Q: The target is a P-II family nitrogen regulator from Nitrososphaerota: MLKIEAIIRSSMLQDIQAILAKNGIPTFSVYQVQITGVHKAHKSLRYKTSDFIPKSKIEILCPDNAGDEIVKIIQDTARTGEKGDGIVYVYNINKLVKIRNGDVGEKALS

The starting binder is an antibody Fv: VH: QVQLVQSGAEVKKPGASVKVSCKAFGYTFTDYVLHWVRQAPGQGLEWVGWIKPKHDIANYAQKFQGRVTMTRDTSISTAYMELSRLRSDDTAVYYCARNIFISSGLDIWGQGTMVTVSS VL: DIQMTQSPSSVSASVGDRVTIACRASESISSFLNWYQQRPGKAPQLLIYAASKLQSGVPSRFSGSGSGTDFTLTINSLQPEDFATYYCQQGWDYPLTFGGGTKLEIK

The predicted pose of the binder on its target:
């Protein structure tokens, strides 16, 4: 079992939702985050300012054999080629239990 | 009914530019990434780049950086590829093709546009 | 860049034959391998995507297999319309890259 997390441009969130749904992944968790960023706001450059840049974070639980495809979908869909496109990372999940009925592992996802 | 229709053949001299169009029919143009792929006479297939029509975002193969521009007009469901400073080795059939998102497969191809660069 | 090596570069076969075409990637591409058929003077057409998934409208005599670096296209019981050039293409990383092609000719 895998947990896939991604931090992406919020402007790409709707595209990712649509593509994942078309590929059999209609639901996942989303929340807003802020990440640190450094910008040169003035030509003088005597001061750095540290801004918080809003991004969207998504979390997806999946079987091991779906991980590469989901990571690629997220990467390709969110990609602009510019700095700030984000990151995708994957955790192993040791135990997954459906609260309603006690199903474990892949059964807990249905 | 889903199809991509490209502009007609072009003959150009070295140093000129060419702009090829690709019009989409039968699907929501802004929902899919569009790729450009070329094929020199008697040769294999070479990827040029992609455009995301919804966001007007394009990415190009390194070989074409600085010479290619991909644009679109969403009001007429049309994508464009412009290649500048043409050379004789740019002579090829240029295809537009739609991305299926899984494995970056290209499920619908335009008929191709022959671009001939000769002195 | 990920290099795609196709073999053989050409094959002669008869109607009814079984043909196998190989494609090797220079690094692992998981199952992100697509197969295309190109008839003379025509655009390529997608046959197989994600290594083994048959594109809608493609006859079941076409099949794909493999993962990682080694992939195979198999055509069972060749038909006259199957004499064409076949390309593999990796979709794992940019730039997208194609194999050199395999020309399937009538014997």
């Amino acid at each position: 079992m895998l947990k896939i997390e991604a931090i992406i441009r919020s402007s790409m969130l709707q595209d990712i939702q649509a593509i994942l749904a078309k590929n059999g992944i209609p639901t996942f968790s989303v929340y807003q985050v802020q990440i640190t960023g450094v910008h040169k706001a003035h030509k003088s450059l005597r001061y750095k300012t540290s801004d918080f840049i809003p991004k969207s974070k998504i979390e997806i639980l999946c079987p091991d054999n779906a991980g590469d495809e989901i990571v690629k979908i997220i990467q390709d869909t969110a990609r602009t080629g510019e700095k700030g496109d984000g990151i995708v990372y994957v955790y192993n999940i040791n135990k997954l239990v459906k609260i309603r009925n006690g199903d474990v592992g892949e059964k807990a996802l249905s | 009914q889903v199809q991509l229709v490209q502009s007609g053949a072009e003959v150009k001299k070295p140093g000129a530019s060419v702009k090829v169009s690709c019009k989409a029919f039968g699907y929501t143009f802004t929902d899919y990434v569009l790729h450009w792929v070329r094929q020199a006479p008697g040769q294999g297939l070479e990827w040029v780049g992609w455009i995301k029509p919804k966001h007007d975002i394009a990415n190009y193969a390194q070989k074409f950086q600085g010479r290619v521009t991909m644009t679109r007009d969403t009001s007429i469901s049309t994508a464009y590829m412009e290649l500048s400073r043409l050379r004789s080795d740019d002579t090829a059939v240029y295809y537009c093709a739609r991305n299926i998102f899984i494995s970056s497969g290209l499920d619908i191809w335009g008929q191709g546009t022959m671009v001939t660069v000769s002195s | 860049d990920i290099q795609m090596t196709q073999s053989p570069s050409s094959v002669s076969a008869s109607v009814g034959d079984r043909v196998t075409i190989a494609c090797r990637a220079s690094e692992s591409i998981s199952s992100f391998l697509n197969w295309y058929q190109q008839r003379p003077g025509k655009a390529p057409q997608l046959l197989i995507y994600a290594a083994s998934k048959l594109q809608s409208g493609v006859p079941s005599r076409f099949s794909g297999s493999g993962s990682g670096t080694d992939f195979t296209l198999t055509i069972n019981s060749l038909q006259p319309e199957d004499f064409a050039t076949y390309y593999c293409q990796q979709g794992w990383d940019y730039p997208l890259t194609f194999g050199g092609g395999t020309k399937l000719e009538i014997k």

Where do they meet?

A: The site spans the target's helical stretches from Ser11 to Asn23 and Asp68 to Thr77, plus the loop at Arg79 to Gly81. CDR-H2 faces Asp15 and that loop, CDR-H3 lies by Ile19 and Asn23, and the light chain covers the area around Asp68 and Lys72. Numbering runs sequentially along each chain, following no antibody scheme. All structures and changes in binding here are computed, not measured.

Q: What do heavy-chain p.Asp31Glu and p.Ser104Thr do together?

A: Predicted binding is about the same, so the starting design remains the baseline. The longer Glu31 in CDR-H1 reaches a salt bridge with target Lys22, while Thr104 in CDR-H3 grazes target Lys72 as well as Asp76. A new charge pair does not guarantee a gain.

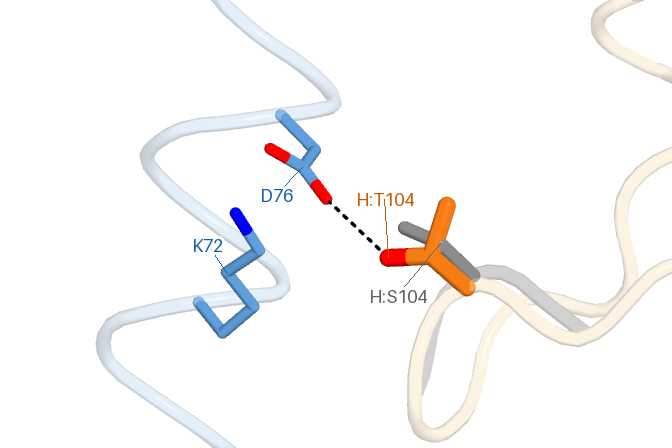
Heavy-chain p.Ser104Thr is shown by target Lys72 and Asp76, with the old side chain gray, the new one orange and target residues blue. Throughout, dashed lines are the polar contacts of just the one model drawn; a bond that most other predictions lack is treated as absent in the text.

Q: What about heavy-chain p.Lys54Asn with light-chain p.Asp93Glu?

A: This mutant is computed to be unfavorable and is dropped. Lys54 in CDR-H2 forms a salt bridge with target Asp15, which neutral asparagine cannot make, whereas Asp93 in CDR-L3 only skims target Lys72 and Arg79. The lost charge is the likelier cause, but the mutant has no reliable structure to check.

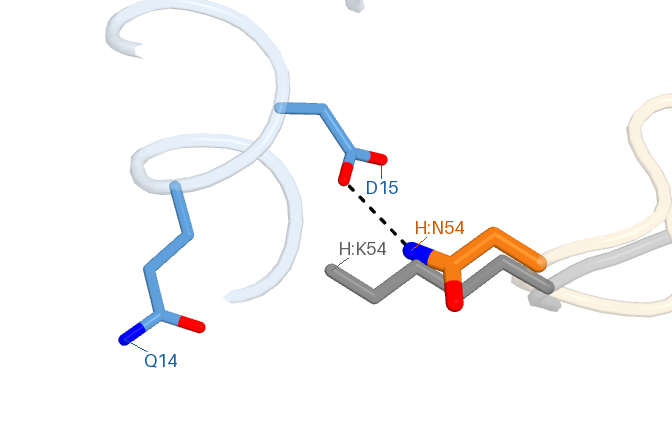
Heavy-chain p.Lys54Asn appears beside target Gln14 and Asp15.

Q: And heavy-chain p.Tyr32Leu alone?

A: It comes out behind in the prediction, and the baseline stays. Tyr32 in CDR-H1 merely brushes target Lys22, and the mutant cannot be placed with confidence, so the contacts do not explain this. The ring may help support the neighboring loops.

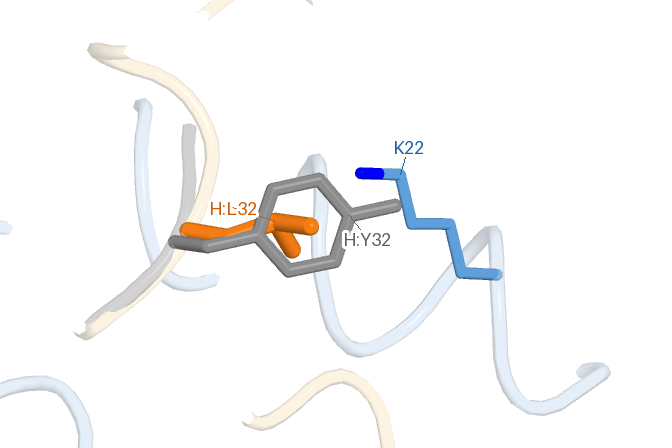
Heavy-chain p.Tyr32Leu is drawn with target Lys22.

Q: How do heavy-chain p.Lys54Tyr and p.Phe101Leu fare?

A: They are predicted to destabilize the complex greatly, and neither is kept. Tyrosine lacks the charge that pairs Lys54 with target Asp15, and leucine removes the CDR-H3 ring resting on target Ile19. Either loss could matter, and the new contacts are too uncertain to describe.

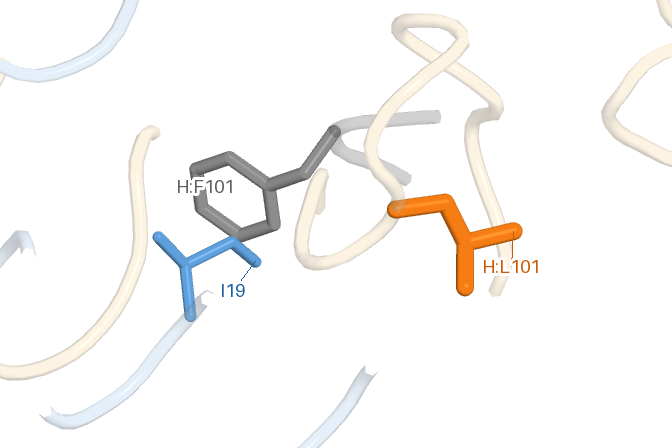
Heavy-chain p.Phe101Leu is shown next to target Ile19.

Q: What happens with heavy-chain p.Lys52Tyr and light-chain p.Phe32Asn?

A: Predicted binding is far weaker, so the baseline holds. Lys52 in CDR-H2 hydrogen-bonds to the backbone of target Asp76, Thr77 and Arg79, and Phe32 in CDR-L1 lies across target Asp68, Glu69 and Lys72. Both replacements change the chemistry sharply, and no dependable binding geometry emerges. Their effects cannot be separated here.

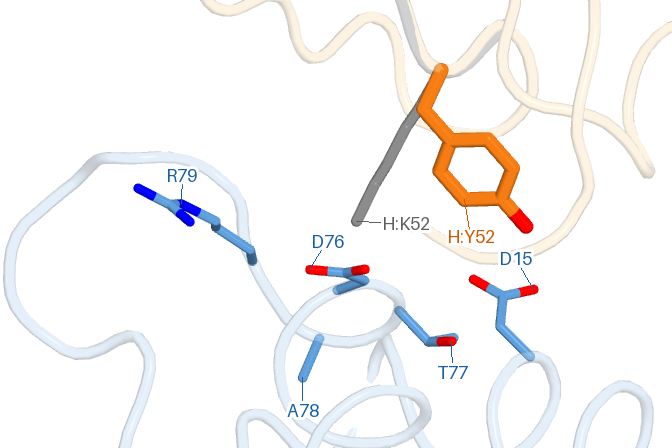
Heavy-chain p.Lys52Tyr, laid onto the earlier design's pose, appears with target Asp15 and Asp76 through Arg79.

Q: What about heavy-chain p.Phe101Tyr with p.Leu106Phe?

A: This mutant is predicted to bind more tightly and becomes the baseline. Where Phe101 leans on target Ile19, Tyr101 hydrogen-bonds to target Glu69 and nestles against Lys72, Ile73 and Asp76. Heavy-chain Ser103 also engages target Lys72 and Asp76, and heavy-chain Asp31 pairs with target Lys22. A ring with a polar tip seems to suit this partly greasy, partly charged surface. Position 106 makes no lasting contact either way, though an indirect contribution is possible.

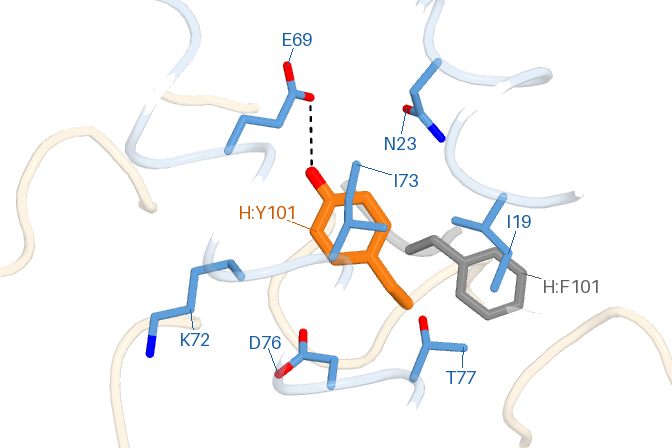
Heavy-chain p.Phe101Tyr is shown among target Ile19, Asn23, Glu69, Lys72, Ile73, Asp76 and Thr77.

Q: And heavy-chain p.Lys52Asn by itself?

A: It is computed to be highly unfavorable, so Lys52 stays. The mutant yields no trustworthy placement, but the single replacement shows that this position matters. Lysine's charged tip probably suits the backbone carbonyls of target Asp76, Thr77 and Arg79, where the helix ends, and asparagine is both shorter and neutral.

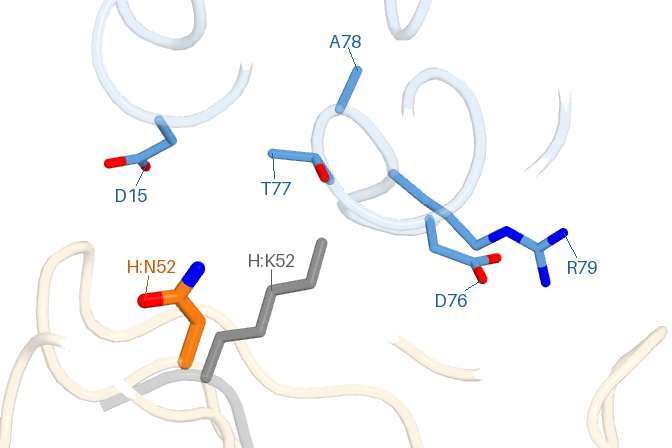
Heavy-chain p.Lys52Asn is drawn with target Asp15 and Asp76 through Arg79.

Q: What does heavy-chain p.Ile100Leu do?

A: It is predicted to stabilize the complex and is carried forward. Ile100 in CDR-H3 sits against target Ile19, while leucine only grazes Ile19 and Lys22. Light-chain Tyr94 gains a hydrogen bond to target Asp76, light-chain Phe32 meets target Glu69, and heavy-chain Ile102 meets target Lys72, although heavy-chain Asp31 and Ser103 lose their recent contacts. Moving the side chain's branch point may let the loop settle differently.

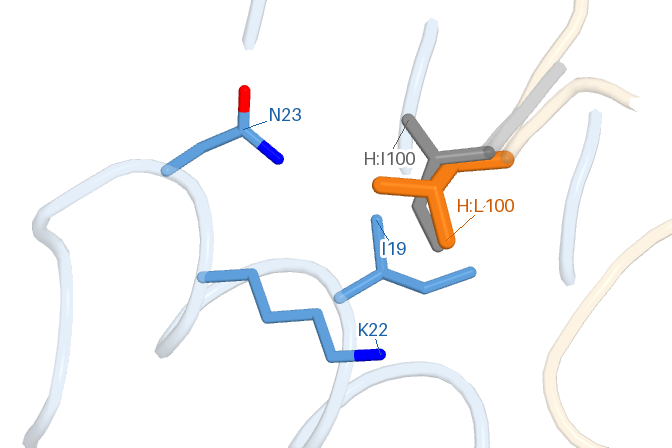
Heavy-chain p.Ile100Leu appears by target Ile19, Lys22 and Asn23.

Q: How about light-chain p.Phe32Tyr and p.Tyr94Ile?

A: The mutant is predicted to bind more weakly and is set aside. Tyr32 hydrogen-bonds to the backbone of target Asp68 and still touches Lys72, but no longer lies against Asp68 and Glu69. Ile94 in CDR-L3 keeps target Arg79 while losing Asp76, which heavy-chain Ser103 picks up. Light-chain Ser30 also loses its bond to target Asp68. Either replacement could be responsible.

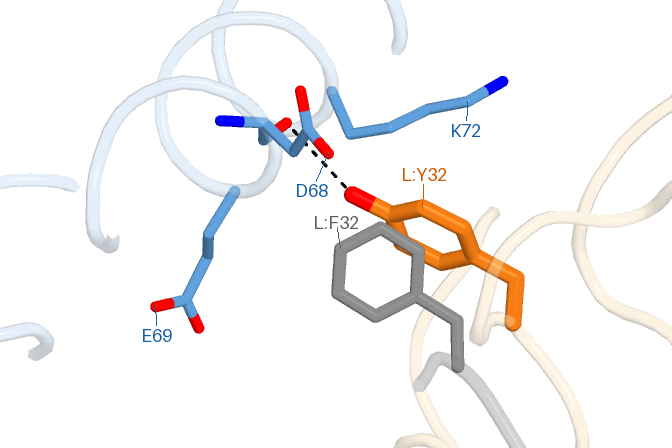
Light-chain p.Phe32Tyr is shown with target Asp68, Glu69 and Lys72.

Q: What follows from heavy-chain p.Leu100Thr?

A: It comes out far behind in the prediction, and leucine is retained. Threonine gives up leucine's faint contacts with target Ile19 and Lys22. Heavy-chain Tyr101 also loses its hold on target Glu69, Ile73 and Asp76, while heavy-chain Ser104 gains a bond to Asp76. This suggests that position 100 helps orient its neighbor, a job a small, polar, beta-branched residue may do poorly.

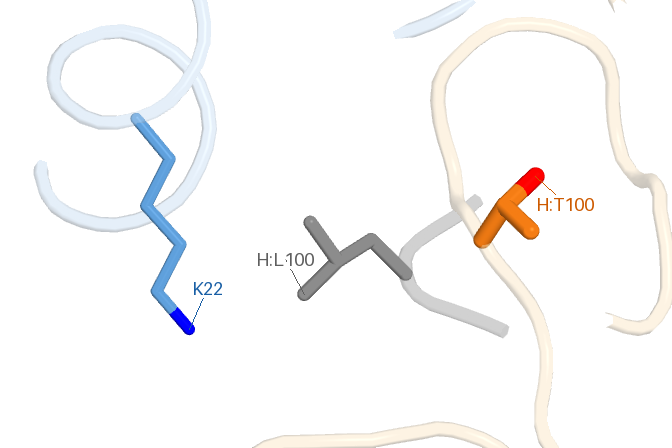
Heavy-chain p.Leu100Thr is drawn near target Lys22.

Q: And heavy-chain p.Ser104Thr with light-chain p.Ser31Lys?

A: Predicted binding is stronger, and both join the baseline. Neither position touches the target consistently before or after, so the contacts offer no explanation. Lys31 in CDR-L1 might be attracted at a distance to acidic target Asp68 and Glu69, but neither replacement is tested alone.

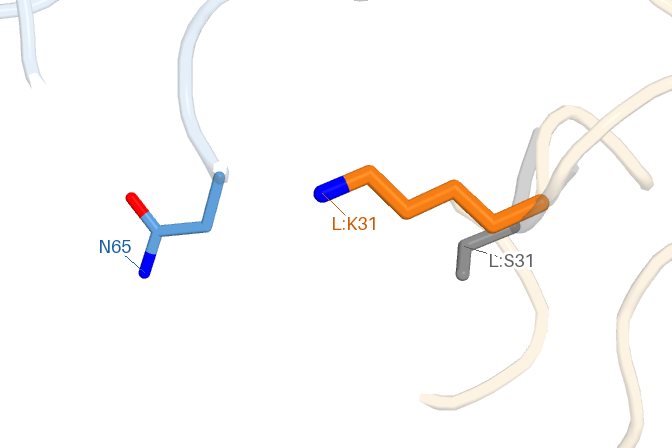
Light-chain p.Ser31Lys appears with target Asn65.

Q: What do light-chain p.Trp92Tyr and p.Tyr94Ile give?

A: The prediction is about level, leaving the baseline as it is. Tyr92 in CDR-L3 preserves tryptophan's packing and backbone hydrogen bond with target Lys72. Ile94 again keeps target Arg79 and loses Asp76, while several heavy-chain contacts shift. Its tolerance here hints that light-chain p.Phe32Tyr drives the earlier setback, though the baselines differ.

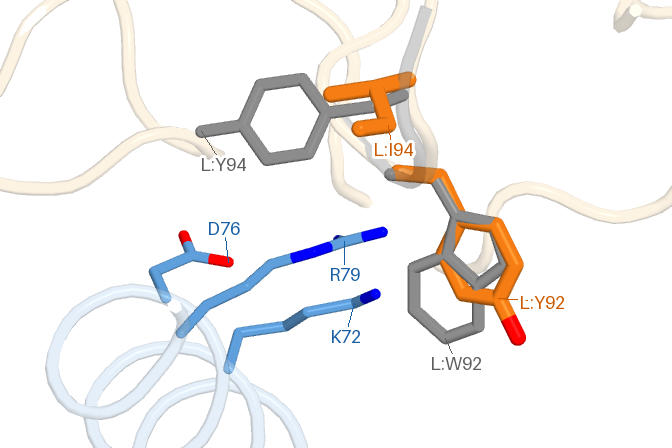
Light-chain p.Trp92Tyr and p.Tyr94Ile are shown by target Lys72, Asp76 and Arg79.

Q: What about light-chain p.Lys53Arg?

A: It is computed to be roughly neutral and is not adopted. This CDR-L2 position keeps its positive charge, and neither side chain holds a contact with the target.

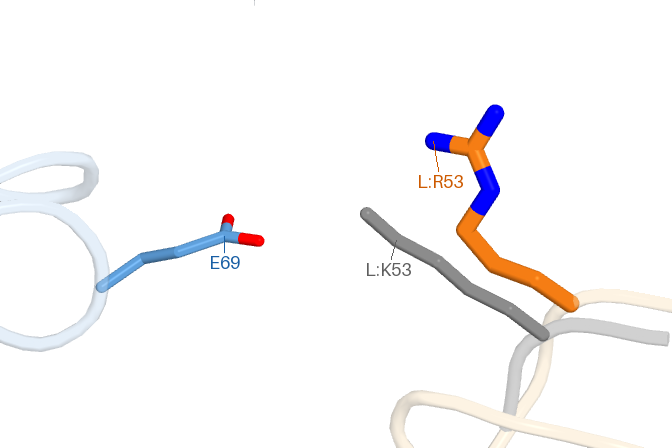
Light-chain p.Lys53Arg is drawn with target Glu69.

Q: How does heavy-chain p.Leu100Asp fare with light-chain p.Trp92Arg?

A: The pair is predicted to destabilize the complex severely and is discarded. Asp100 loses leucine's glancing contacts, and heavy-chain Tyr101 loses its bonds to target Asn23 and Glu69 and its contact with Ile73, echoing the threonine mutant. Arg92 retains the backbone bond to target Lys72 but no longer rests against it, perhaps because like charges repel. Both may contribute.

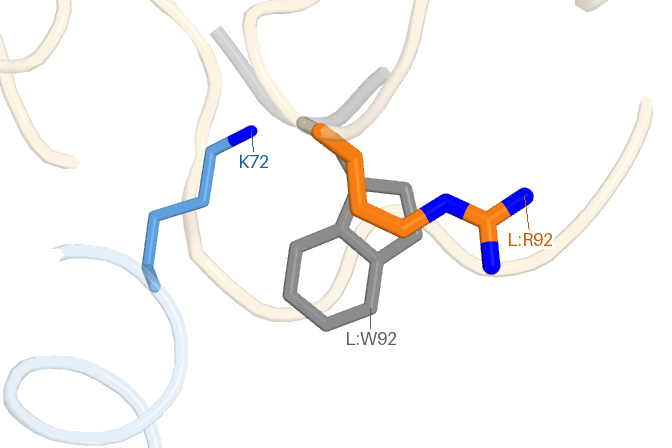
Light-chain p.Trp92Arg appears beside target Lys72.

Q: And light-chain p.Trp92Tyr on its own?

A: Predicted binding hardly changes, so the baseline keeps tryptophan. Either ring lies along target Lys72 with the backbone bond intact, suggesting that the smaller aromatic is enough. A new bond from heavy-chain Ser103 to target Glu69 brings no evident benefit.

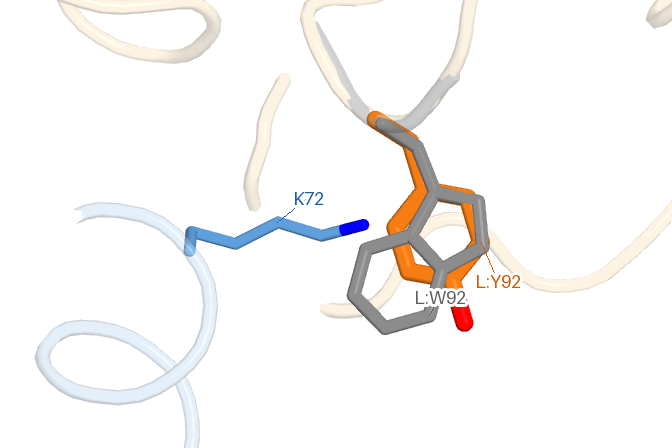
Light-chain p.Trp92Tyr is shown with target Lys72.

Q: What happens with heavy-chain p.Asp31Glu and p.Tyr101His?

A: This mutant comes out behind in the prediction and is not kept. His101 still touches target Ile19, Ile73 and Asp76 but lacks tyrosine's hydrogen bonds to Asn23 and Glu69. Glu31 turns a faint contact with target Lys22 into a salt bridge, as in the earlier neutral mutant, so histidine's shorter reach is the likelier cause.

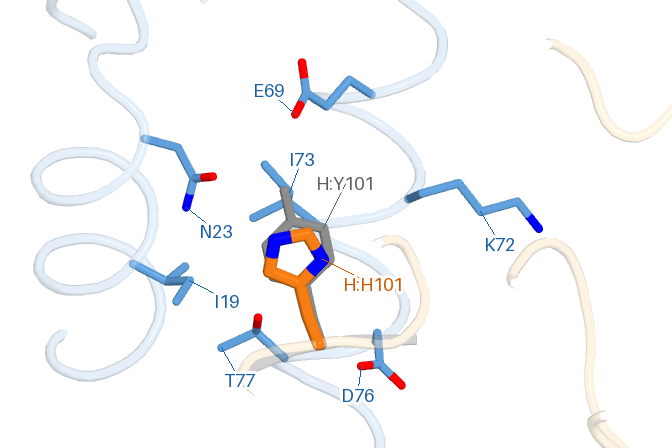
Heavy-chain p.Tyr101His is drawn among target Ile19, Asn23, Glu69, Lys72, Ile73, Asp76 and Thr77.

Q: Which design is best overall?

A: It carries heavy-chain p.Ile100Leu, p.Phe101Tyr, p.Ser104Thr and p.Leu106Phe, plus light-chain p.Ser31Lys. Its predicted binding is far stronger than the starting design's, with moderate confidence in the modelled interface. Its sequence is: VH: QVQLVQSGAEVKKPGASVKVSCKAFGYTFTDYVLHWVRQAPGQGLEWVGWIKPKHDIANYAQKFQGRVTMTRDTSISTAYMELSRLRSDDTAVYYCARNLYISTGFDIWGQGTMVTVSS VL: DIQMTQSPSSVSASVGDRVTIACRASESISKFLNWYQQRPGKAPQLLIYAASKLQSGVPSRFSGSGSGTDFTLTINSLQPEDFATYYCQQGWDYPLTFGGGTKLEIK

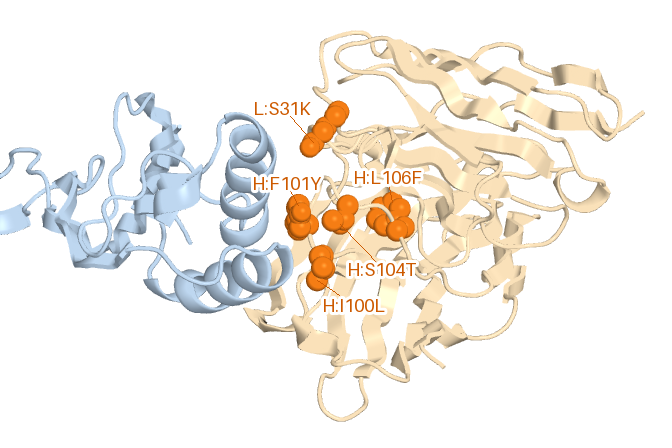
The whole final complex has the target in pale blue, the binder in pale orange and side chains that differ from the start as orange spheres.

Q: What does this target want from a binder?

A: In the heavy chain, the predictions favor Lys52 against the target backbone around Asp76 to Arg79 and, from paired replacements only, Lys54 opposite target Asp15. They also point to Tyr101, whose ring covers target Ile19 and Ile73 while it hydrogen-bonds to Asn23 and Glu69, with leucine beside it at 100. In the light chain, they favor an aromatic at 92 against target Lys72, and probably phenylalanine at 32 over target Asp68 and Glu69.

They argue against replacing those lysines, putting a small polar or acidic residue at heavy-chain 100, or trading heavy-chain Tyr32 for leucine. An added salt bridge to target Lys22 shows no clear predicted benefit, whereas residues that hardly touch the target can matter greatly, probably by shaping the loops that do.